The target is a CobW C-terminal domain-containing protein from Deinococcus, possibly just one domain of it, and the binder is a nanobody of 116 residues.

Target sequence: MISVSRTSALSTPNRRKSFTLEADQCLSLWGWQALTERIVTRPGHVLRVKGHLSLDAHPERLLVQAVRDVMTIEPTGQPRDNTCQLVVIGRDLNPSEEREFFARALTFQPSNPLARTGVAAER

Starting nanobody: QVQLQESGGGLVQAGGSLRLSCVASGRISRLNMMVWFRQAPGKERKFVAAIDFGVKLYAESVKGRFTISRDNAKNTVHLQMNSLKPEDTAVYYCHSADVSDYEEYWGKGTQVTVSS

Computed backbone of the complex, before any changes:
Amino acid sequence: MISVSRTSALSTPNRRKSFTLEADQCLSLWGWQALTERIVTRPGHVLRVKGHLSLDAHPERLLVQAVRDVMTIEPTGQPRDNTCQLVVIGRDLNPSEEREFFARALTFQPSNPLARTGVAAER
Amino acid sequence: QVQLQESGGGLVQAGGSLRLSCVASGRISRLNMMVWFRQAPGKERKFVAAIDFGVKLYAESVKGRFTISRDNAKNTVHLQMNSLKPEDTAVYYCHSADVSDYEEYWGKGTQVTVSS
């Protein structure tokens, strides 16, 4: 059964919602940049983020915290587990749209993977 | 059409310090994340440090010794490298990307050599 999205969620007042972004894979530095840009440029909507992520460029599991436009990321001292789990609290956010964005960020590649591994930067 | 230019590399004795700079020019308004990578001879490029919206991340091998910072007024990112070790010897590259245009940019690199 295909459930047609109801417009009532789009007209929901400025109520806080909590939802989780999850993945069983690492996030690239490129994907991390896309995600952070989305978080910090919407401080009236993304109110708090907390959780863990794995970056393919960093060997440790990373703790992420954001409150409004202030974000921190810190290594935990534990090896990365190639997972991401971020709890998001916000207003006027559509969790399905945020999960779709996160799924795309997990696949972001600025260039061919071989180009990332030491190819000269000039184009 | 963004250009990144590193400077500040050189030869230094172990325990010494160097300060690298990366100046960005061109269409840079969408470059939020700046990253330092390094590459030793015959090895793959490895992440060193990143700064994104004031958030700083460091490779474990440099944590506590290196500090990344950004001067937005001069479109410059710095890497202060203290307590240098011979294993820090590498070409250091500045990197950024415009995620919206799927474009990435690399500098030409600056050599850092740490002697015992």
């Amino acid at each position: 059964m295909i459930s047609v999205s109801r417009t009532s969620a789009l007209s929901t007042p400025n109520r806080r919602k909590s939802f989780t972004l999850e993945a069983d894979q690492c996030l690239s530095l490129w994907g991390w940049q896309a995600l952070t840009e989305r978080i910090v440029t919407r401080p009236g909507h993304v109110l708090r983020v907390k959780g863990h992520l794995s970056l393919d460029a960093h060997p440790e599991r990373l703790l992420v915290q954001a409150v409004r436009d202030v974000m921190t990321i810190e290594p935990t001292g534990q090896p990365r587990d190639n997972t991401c789990q971020l709890v998001v609290i916000g207003r006027d956010l559509n969790p399905s749209e945020e999960r779709e964005f996160f799924a795309r960020a997990l696949t972001f590649q600025p260039s061919n993977p071989l180009a990332r591994t030491g190819v000269a930067a000039e184009r | 059409q963004v250009q990144l230019q590193e400077s500040g590399g050189g030869l230094v004795q172990a325990g010494g310090s160097l300060r690298l700079s990366c100046v960005a020019s061109g269409r840079i308004s969408r470059l939020n994340m700046m990253v330092w990578f390094r590459q030793a001879p015959g090895k793959e490029r490895k992440f060193v440090a990143a700064i994104d919206f004031g958030v700083k991340l460091y490779a474990e091998s440099v944590k506590g010794r290196f500090t990344i910072s950004r001067d937005n007024a001069k479109n410059t990112v710095h890497l202060q490298m203290n307590s240098l070790k011979p294993e820090d010897t590498a070409v250091y590259y500045c990197h950024s990307a415009d995620v919206s245009d799927y474009e990435e940019y690399w500098g030409k690199g600056t050599q850092v050599t740490v002697s015992s």

The site on the target spans a helical stretch from Leu29 to Thr41, strand residues including Met71 and Ile73, and loops around His58 and Pro110. Residues are numbered sequentially along each chain, without an antibody numbering scheme. All structures and binding effects here are model predictions, and experiments might show otherwise. Each step changes the nanobody's working design, the best so far, beginning with a sequence that has no reliable placement on the target.

Q: What happens with Val35 to Trp in CDR1, plus Val99 to Trp, Tyr102 to Ile and Glu104 to Asn in CDR3?

A: Predicted binding is reduced. Neither version settles convincingly on the target, so contacts cannot explain why.

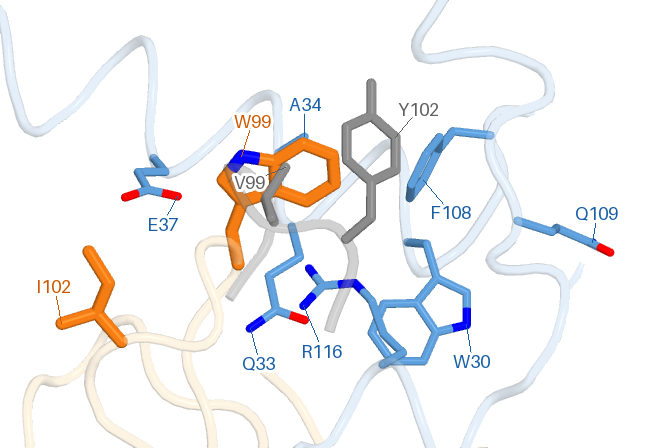
Val99 to Trp and Tyr102 to Ile near target Trp30 and Phe108, with old side chains gray, new ones orange and target residues blue. These views use one predicted model apiece and draw its polar contacts as dashes; the description keeps to bonds found in a majority of the models.

Q: What about Phe53 to Tyr, Gly54 to Leu, Val55 to Trp and Tyr58 to Asn, all in CDR2?

A: Predicted binding is greatly improved, and this becomes the working design. A defined pose appears, with Trp55 lying against the target's Leu29, Trp32, Thr36, Met71 and Ile73 and hydrogen bonding to Thr36. Leu54 meets target Thr36, Val40 and Met71, Tyr53 meets Val40, and Asn58 makes a backbone hydrogen bond with His58. A large indole plausibly suits this greasy patch, though the four changes share the credit.

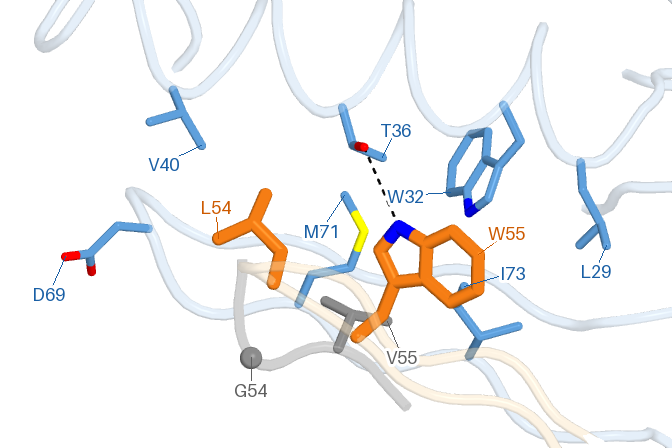
Val55 to Trp and Gly54 to Leu beside target Trp32, Thr36, Met71 and Ile73.

Q: Suppose CDR3 takes Ser100 to Arg and Asp101 to Arg?

A: This improves predicted binding, and both are kept. Neither position holds a lasting contact before or after, but the binder's Ala97 gains packing on target Pro110, and its Glu104 a hydrogen bond to Ser111. The benefit may be indirect, through loop shape or charge.

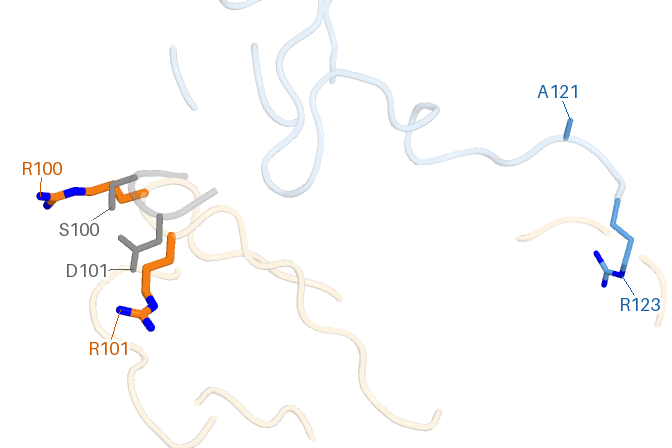
Ser100 to Arg and Asp101 to Arg, with target Ala121 and Arg123.

Q: How do Lys56 to Thr in CDR2 and Ala97 to Phe in CDR3 fare?

A: They reduce predicted binding. Position 56 only grazes target Ile73 either way. Phe97 keeps alanine's contacts with target Trp30 and Pro110 and adds Phe108, but the nanobody moves and its Glu104 loses Ser111. The ring may take more room than this spot offers.

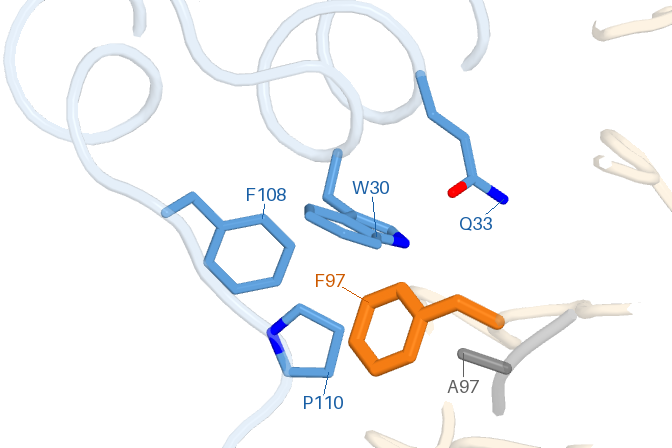
Ala97 to Phe among target Trp30, Phe108 and Pro110.

Q: And Asn32 to Gly in CDR1 with Asp52 to Glu in CDR2?

A: Predicted binding is reduced. Glycine gives up asparagine's hydrogen bond to target Glu37, while Glu52 preserves the one to Thr36. The pose moves, and the binder's Val35, Phe47 and Leu57 each lose a contact, which may be the cost.

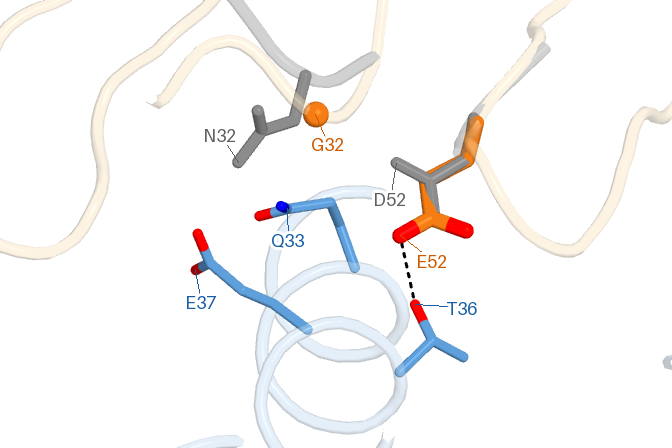
Asp52 to Glu and Asn32 to Gly near target Thr36 and Glu37.

Q: What comes of Asp52 to Gln, paired with Glu103 to Phe in CDR3?

A: The result is reduced predicted binding. Gln52 keeps the bond to target Thr36 and adds one to the backbone of Gln33, while position 103 still only brushes Pro110. The binder's Met33 and Ala97 slip off target Trp30, so the extra bond may not pay for the rearrangement.

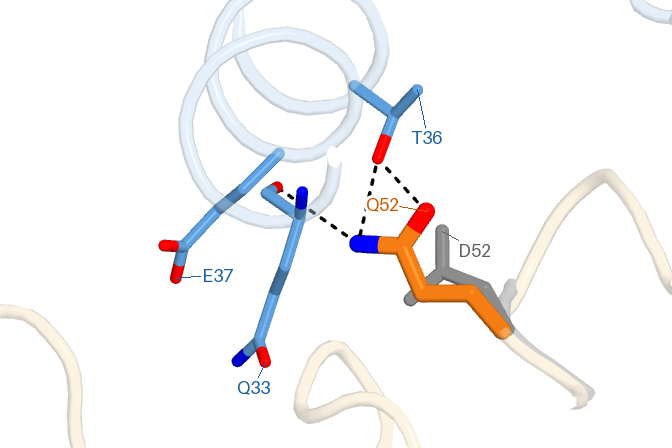
Asp52 to Gln beside target Gln33 and Thr36.

Q: Where do Asp52 to Gly, Tyr53 to His, Trp55 to Tyr and Val99 to Phe lead?

A: To greatly reduced predicted binding. Tyr55 still reaches target Trp32 and Ile73 but misses Met71, and neither it nor Gly52 bonds to Thr36. His53 picks up target Val40, and Phe99 trades Pro110 for Ala34 and Glu37. The smaller ring at 55 is one likely contributor.

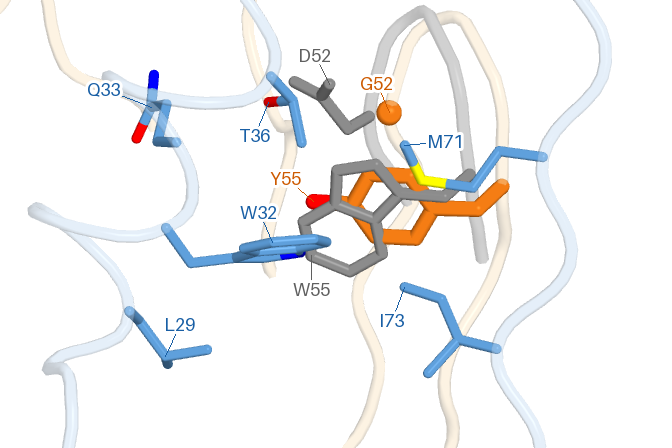
Trp55 to Tyr and Asp52 to Gly, with target Trp32, Thr36 and Met71.

Q: What follows from Tyr53 to Arg and Leu57 to Ser in CDR2?

A: Predicted binding is sharply reduced, although Arg53 gains a salt bridge with target Glu37. Leucine fits against target His58, Leu62, Ile73 and Pro75, which the small, polar serine hardly reaches. Binder Trp55 also loses its bond to Thr36. Lost nonpolar packing probably outweighs the new charge pair.

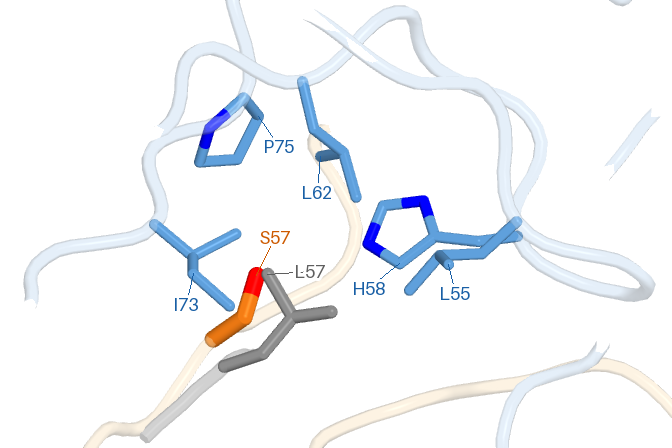
Leu57 to Ser facing target His58, Leu62, Ile73 and Pro75.

Q: Now take Tyr53 to Phe, Lys56 to Tyr, Ala59 to Asn and Glu104 to Leu. What happens?

A: Predicted binding is much reduced. The three CDR2 positions make little contact before or after. Leu104 retains target Pro110 and reaches Arg116, but cannot supply glutamate's hydrogen bond to Ser111. Binder Ala97 also leaves Trp30 and Pro110, suggesting a disturbed CDR3.

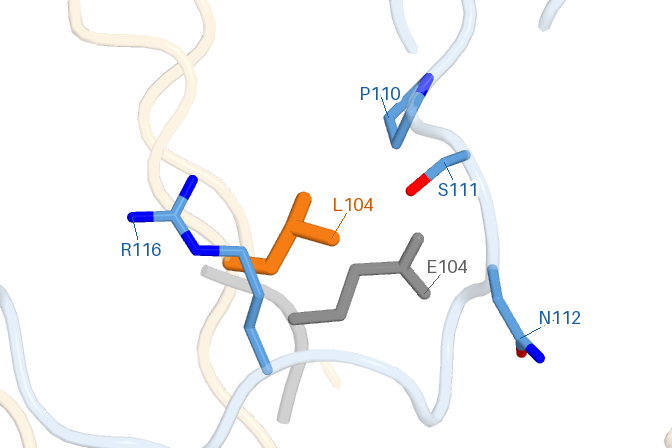
Glu104 to Leu near target Pro110, Ser111 and Arg116.

Q: How about Leu31 to His in CDR1, with Asn58 to Tyr, Ala97 to Met and Arg101 to Gly?

A: The set greatly reduces predicted binding. His31 adds hydrogen bonds to target Gln33 and Glu37, while the other three positions engage much as before. The pose changes, however, breaking the bonds from binder Asn32 to Glu37 and Trp55 to Thr36. No single culprit stands out.

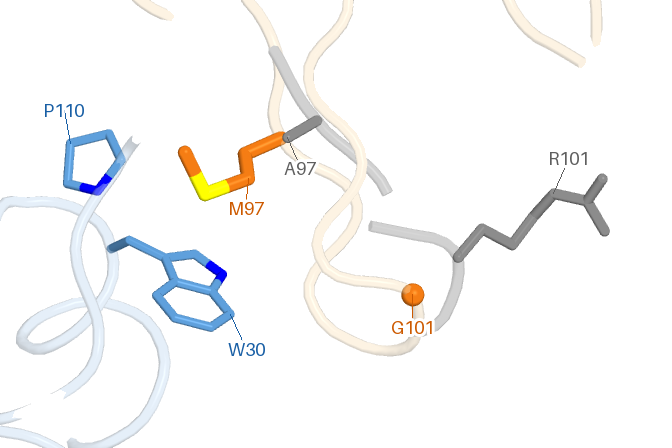
Ala97 to Met and Arg101 to Gly, with target Trp30 and Pro110.

Q: What do Leu31 to Tyr, Met33 to Val, Asp52 to Gly and Val99 to Ile do?

A: They leave predicted binding reduced. Tyr31 newly covers target Glu37, Val40 and Thr41, but Val33 loses methionine's contacts with Leu29 and Trp30, presumably for lack of reach. Ile99 loses target Pro110, and positions 52 and 55 both stop bonding to Thr36.

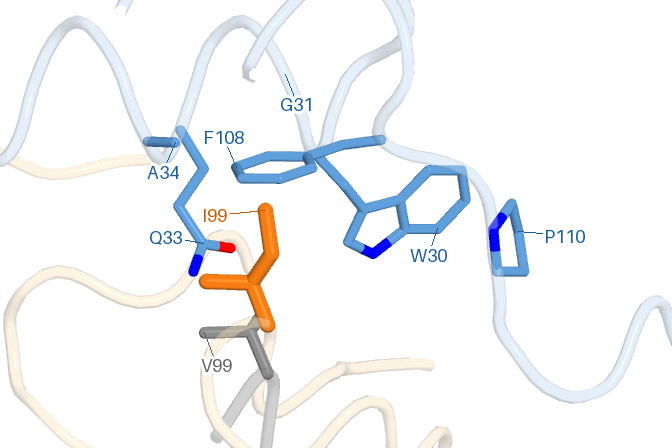
Val99 to Ile near target Trp30, Phe108 and Pro110.

Q: And Tyr53 to Thr, Lys56 to Asn, Leu57 to Phe and Tyr102 to Asn?

A: Here predicted binding is strongly reduced. Phe57 keeps target His58 but swaps Leu62, Ile73 and Pro75 for Leu29 and Leu55, and Asn102 only skims Pro110, where tyrosine packs. Positions 53 and 56 remain peripheral. Being hydrophobic is apparently not enough at 57.

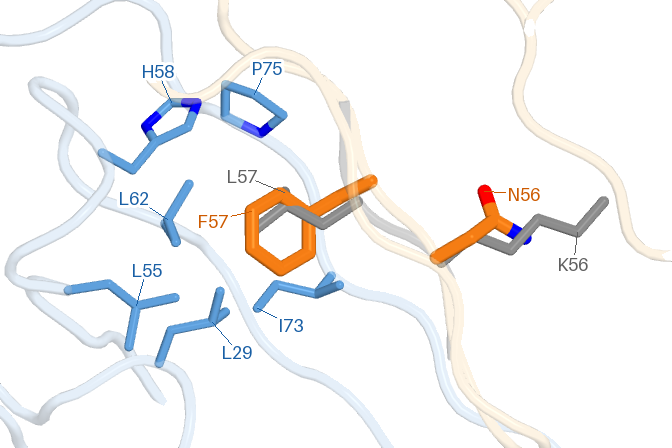
Leu57 to Phe and Lys56 to Asn, with target Leu29, Leu62 and Ile73.

Q: What if those positions instead take Tyr53 to Ser, Lys56 to Ile, Leu57 to Ile and Tyr102 to Val?

A: Predicted binding is reduced. Ile57 holds target His58 and Ile73 but misses Leu62 and Pro75, while Val102 leaves Pro110 for Ser111, Pro113 and Arg116. Positions 53 and 56 again touch little. Isoleucine branches nearer the backbone than leucine, which may spoil the fit.

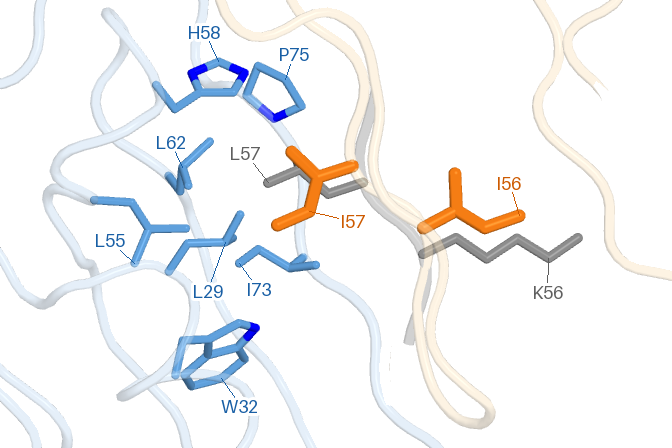
Leu57 to Ile and Lys56 to Ile near target His58, Leu62 and Pro75.

Q: How does CDR3 respond to Ser96 to Ile, Ala97 to Leu, Val99 to Ile and Glu104 to Arg?

A: Predicted binding is heavily reduced. Ile96 makes no lasting contact, Leu97 loses target Pro110, Ile99 loses Trp30 and Pro110, and Arg104 leaves Pro110 and Ser111. Binder His95 also stops bonding to Trp30. A new salt bridge from Arg100 to target Glu37 seemingly cannot offset the displaced loop.

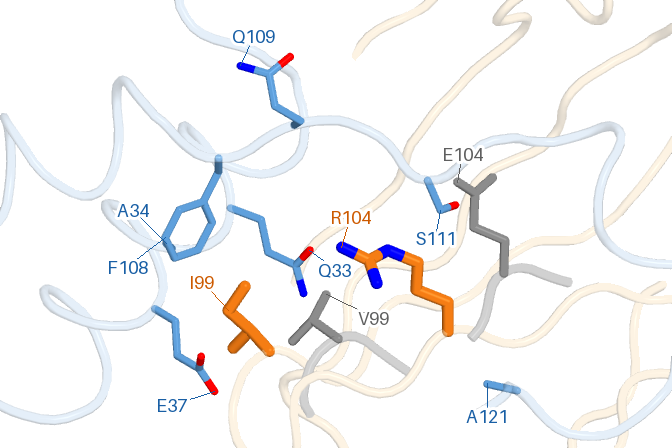
Val99 to Ile and Glu104 to Arg, with target Ala34, Phe108 and Ser111.

Q: What is the effect of Asn58 to Trp with Ala97 to Ile?

A: Reduced predicted binding. Trp58 keeps the backbone bond with target His58 and adds Pro75, while Ile97 trades Pro110 for Leu29 and Gln33. Binder Met33 loses target Trp30 and Phe47 loses Leu29, so the added bulk may be displacing its neighbors.

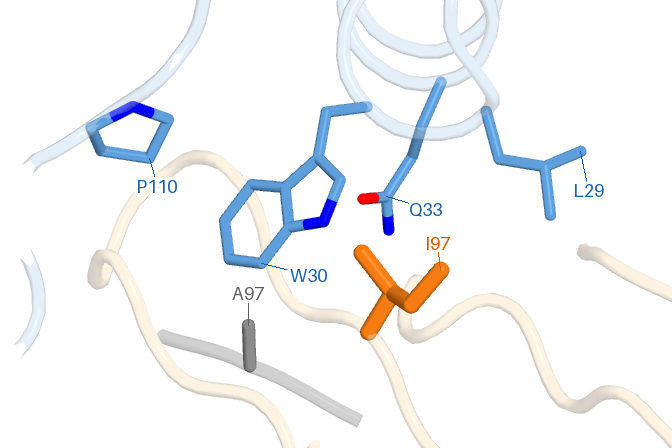
Ala97 to Ile among target Leu29, Trp30 and Gln33.

Q: What about Leu57 to Trp, His95 to Trp, Ala97 to Leu and Val99 to Trp?

A: Predicted binding is greatly reduced, and no reliable pose remains. Leu57 normally sits on the target's strands, and the other three engage its Trp30. Enlarging all four probably overcrowds the interface.

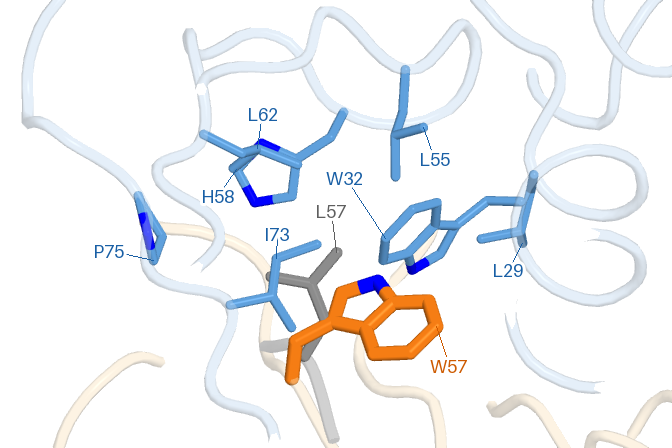
Leu57 to Trp, laid onto the earlier design's pose, near target His58, Leu62 and Ile73.

Q: Suppose CDR2 takes Asp52 to Ser, Tyr53 to Ser, Leu54 to Ser and Asn58 to Tyr?

A: Predicted binding is improved, and all four enter the working design. Position 52 switches its hydrogen bond from target Thr36 to Gln33, Ser53 and Ser54 make only glancing contact, and Tyr58 keeps the backbone bond with His58. Binder Leu31, Trp55 and Val99 all gain contacts with Gln33, although Asn32 loses Glu37 and Ala97 loosens from Trp30 and Pro110. Small side chains may let the nanobody settle better against the helix.

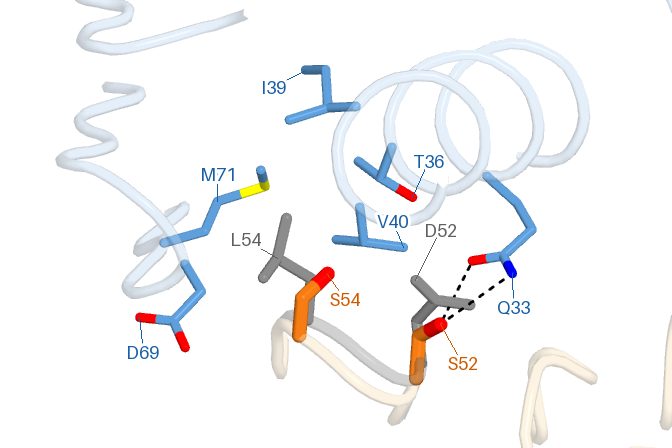
Leu54 to Ser and Asp52 to Ser, with target Gln33, Thr36 and Val40.

Q: What follows from Val35 to Thr, Trp55 to Phe, Tyr58 to Asn and Arg100 to Ser?

A: The four greatly reduce predicted binding. Phe55 keeps target Trp32 and Ile73 but loses Met71 and, lacking the indole nitrogen, the bonds to Gln33 and Thr36. Ser100 forfeits the salt bridge to Glu37 and hydrogen bond to Thr41 that arginine makes in the working design. Thr35 leaves target Leu29, while the backbone bond at 58 persists. Several of these losses probably add up.

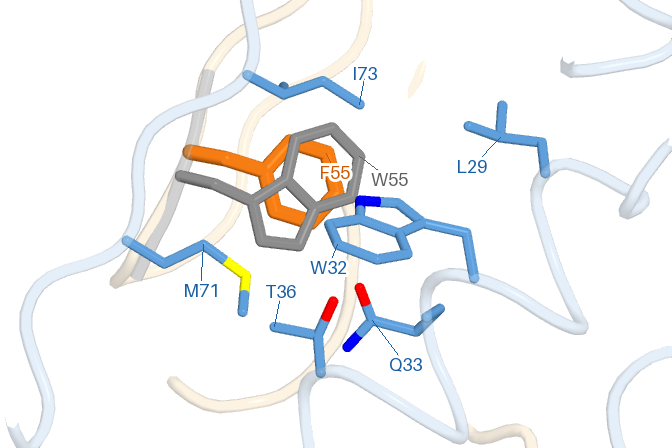
Trp55 to Phe near target Trp32, Gln33, Thr36 and Met71.

Q: And Leu31 to Tyr, Met33 to Val, Ala97 to Phe and Tyr102 to Leu?

A: Predicted binding is reduced. Phe97 covers target Leu29 and Trp30, which Val33 vacates, and Leu102 keeps Phe108. Tyr31 exchanges a backbone bond with target Gln33 for packing on Glu37, and binder Ser52 also loses Gln33. Bulk at 97 appears a poor substitute for methionine's reach.

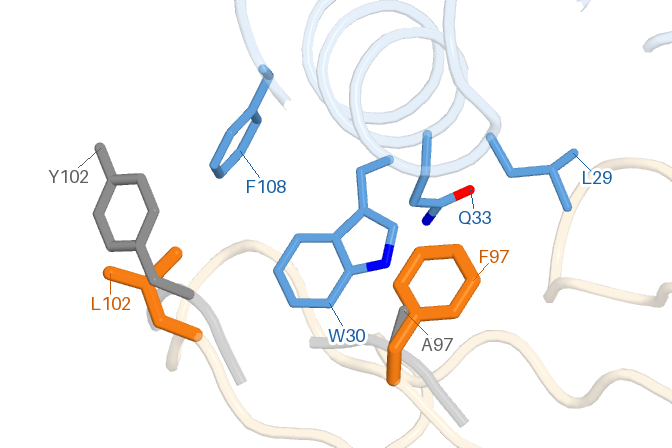
Tyr102 to Leu and Ala97 to Phe, with target Leu29, Trp30 and Phe108.

The best design overall is the one with three new serines in CDR2. It differs from the start by Ser52, Ser53, Ser54, Trp55, Arg100 and Arg101, and it has a confidently modelled interface and greatly improved predicted binding.

Final sequence: QVQLQESGGGLVQAGGSLRLSCVASGRISRLNMMVWFRQAPGKERKFVAAISSSWKLYAESVKGRFTISRDNAKNTVHLQMNSLKPEDTAVYYCHSADVRRYEEYWGKGTQVTVSS

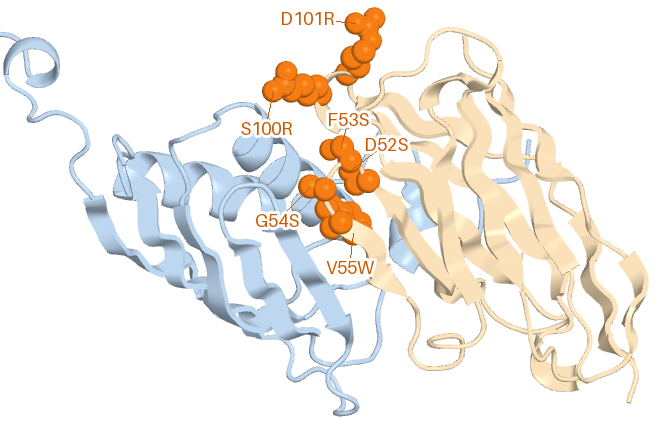
The whole final complex, target pale blue and binder pale orange, with side chains that differ from the start as orange spheres.

So what does this target want? Since changes come in groups, each preference is an inference. The predictions favor tryptophan at binder position 55, combining packing on target Trp32, Met71 and Ile73 with hydrogen bonds to Gln33 and Thr36. They favor leucine at 57 against His58, Leu62 and Ile73, and small polar residues at 52 to 54.

Around the target's Leu29 and Trp30, they favor the binder's Met33, Val35, Phe47, His95 and Val99, with Val99 and Tyr102 also covering Phe108 and Glu104 resting on Pro110. Positive side chains complement the acidic edges, with binder Arg100 meeting Glu37 and Lys63 meeting Glu74.

The predictions disfavor sets that enlarge the binder's Ala97 or Val99, shorten Met33, replace Leu57 or shrink Trp55. Above all, they favor preserving this central fit, since an extra hydrogen bond or salt bridge repeatedly fails to make up for disturbing it.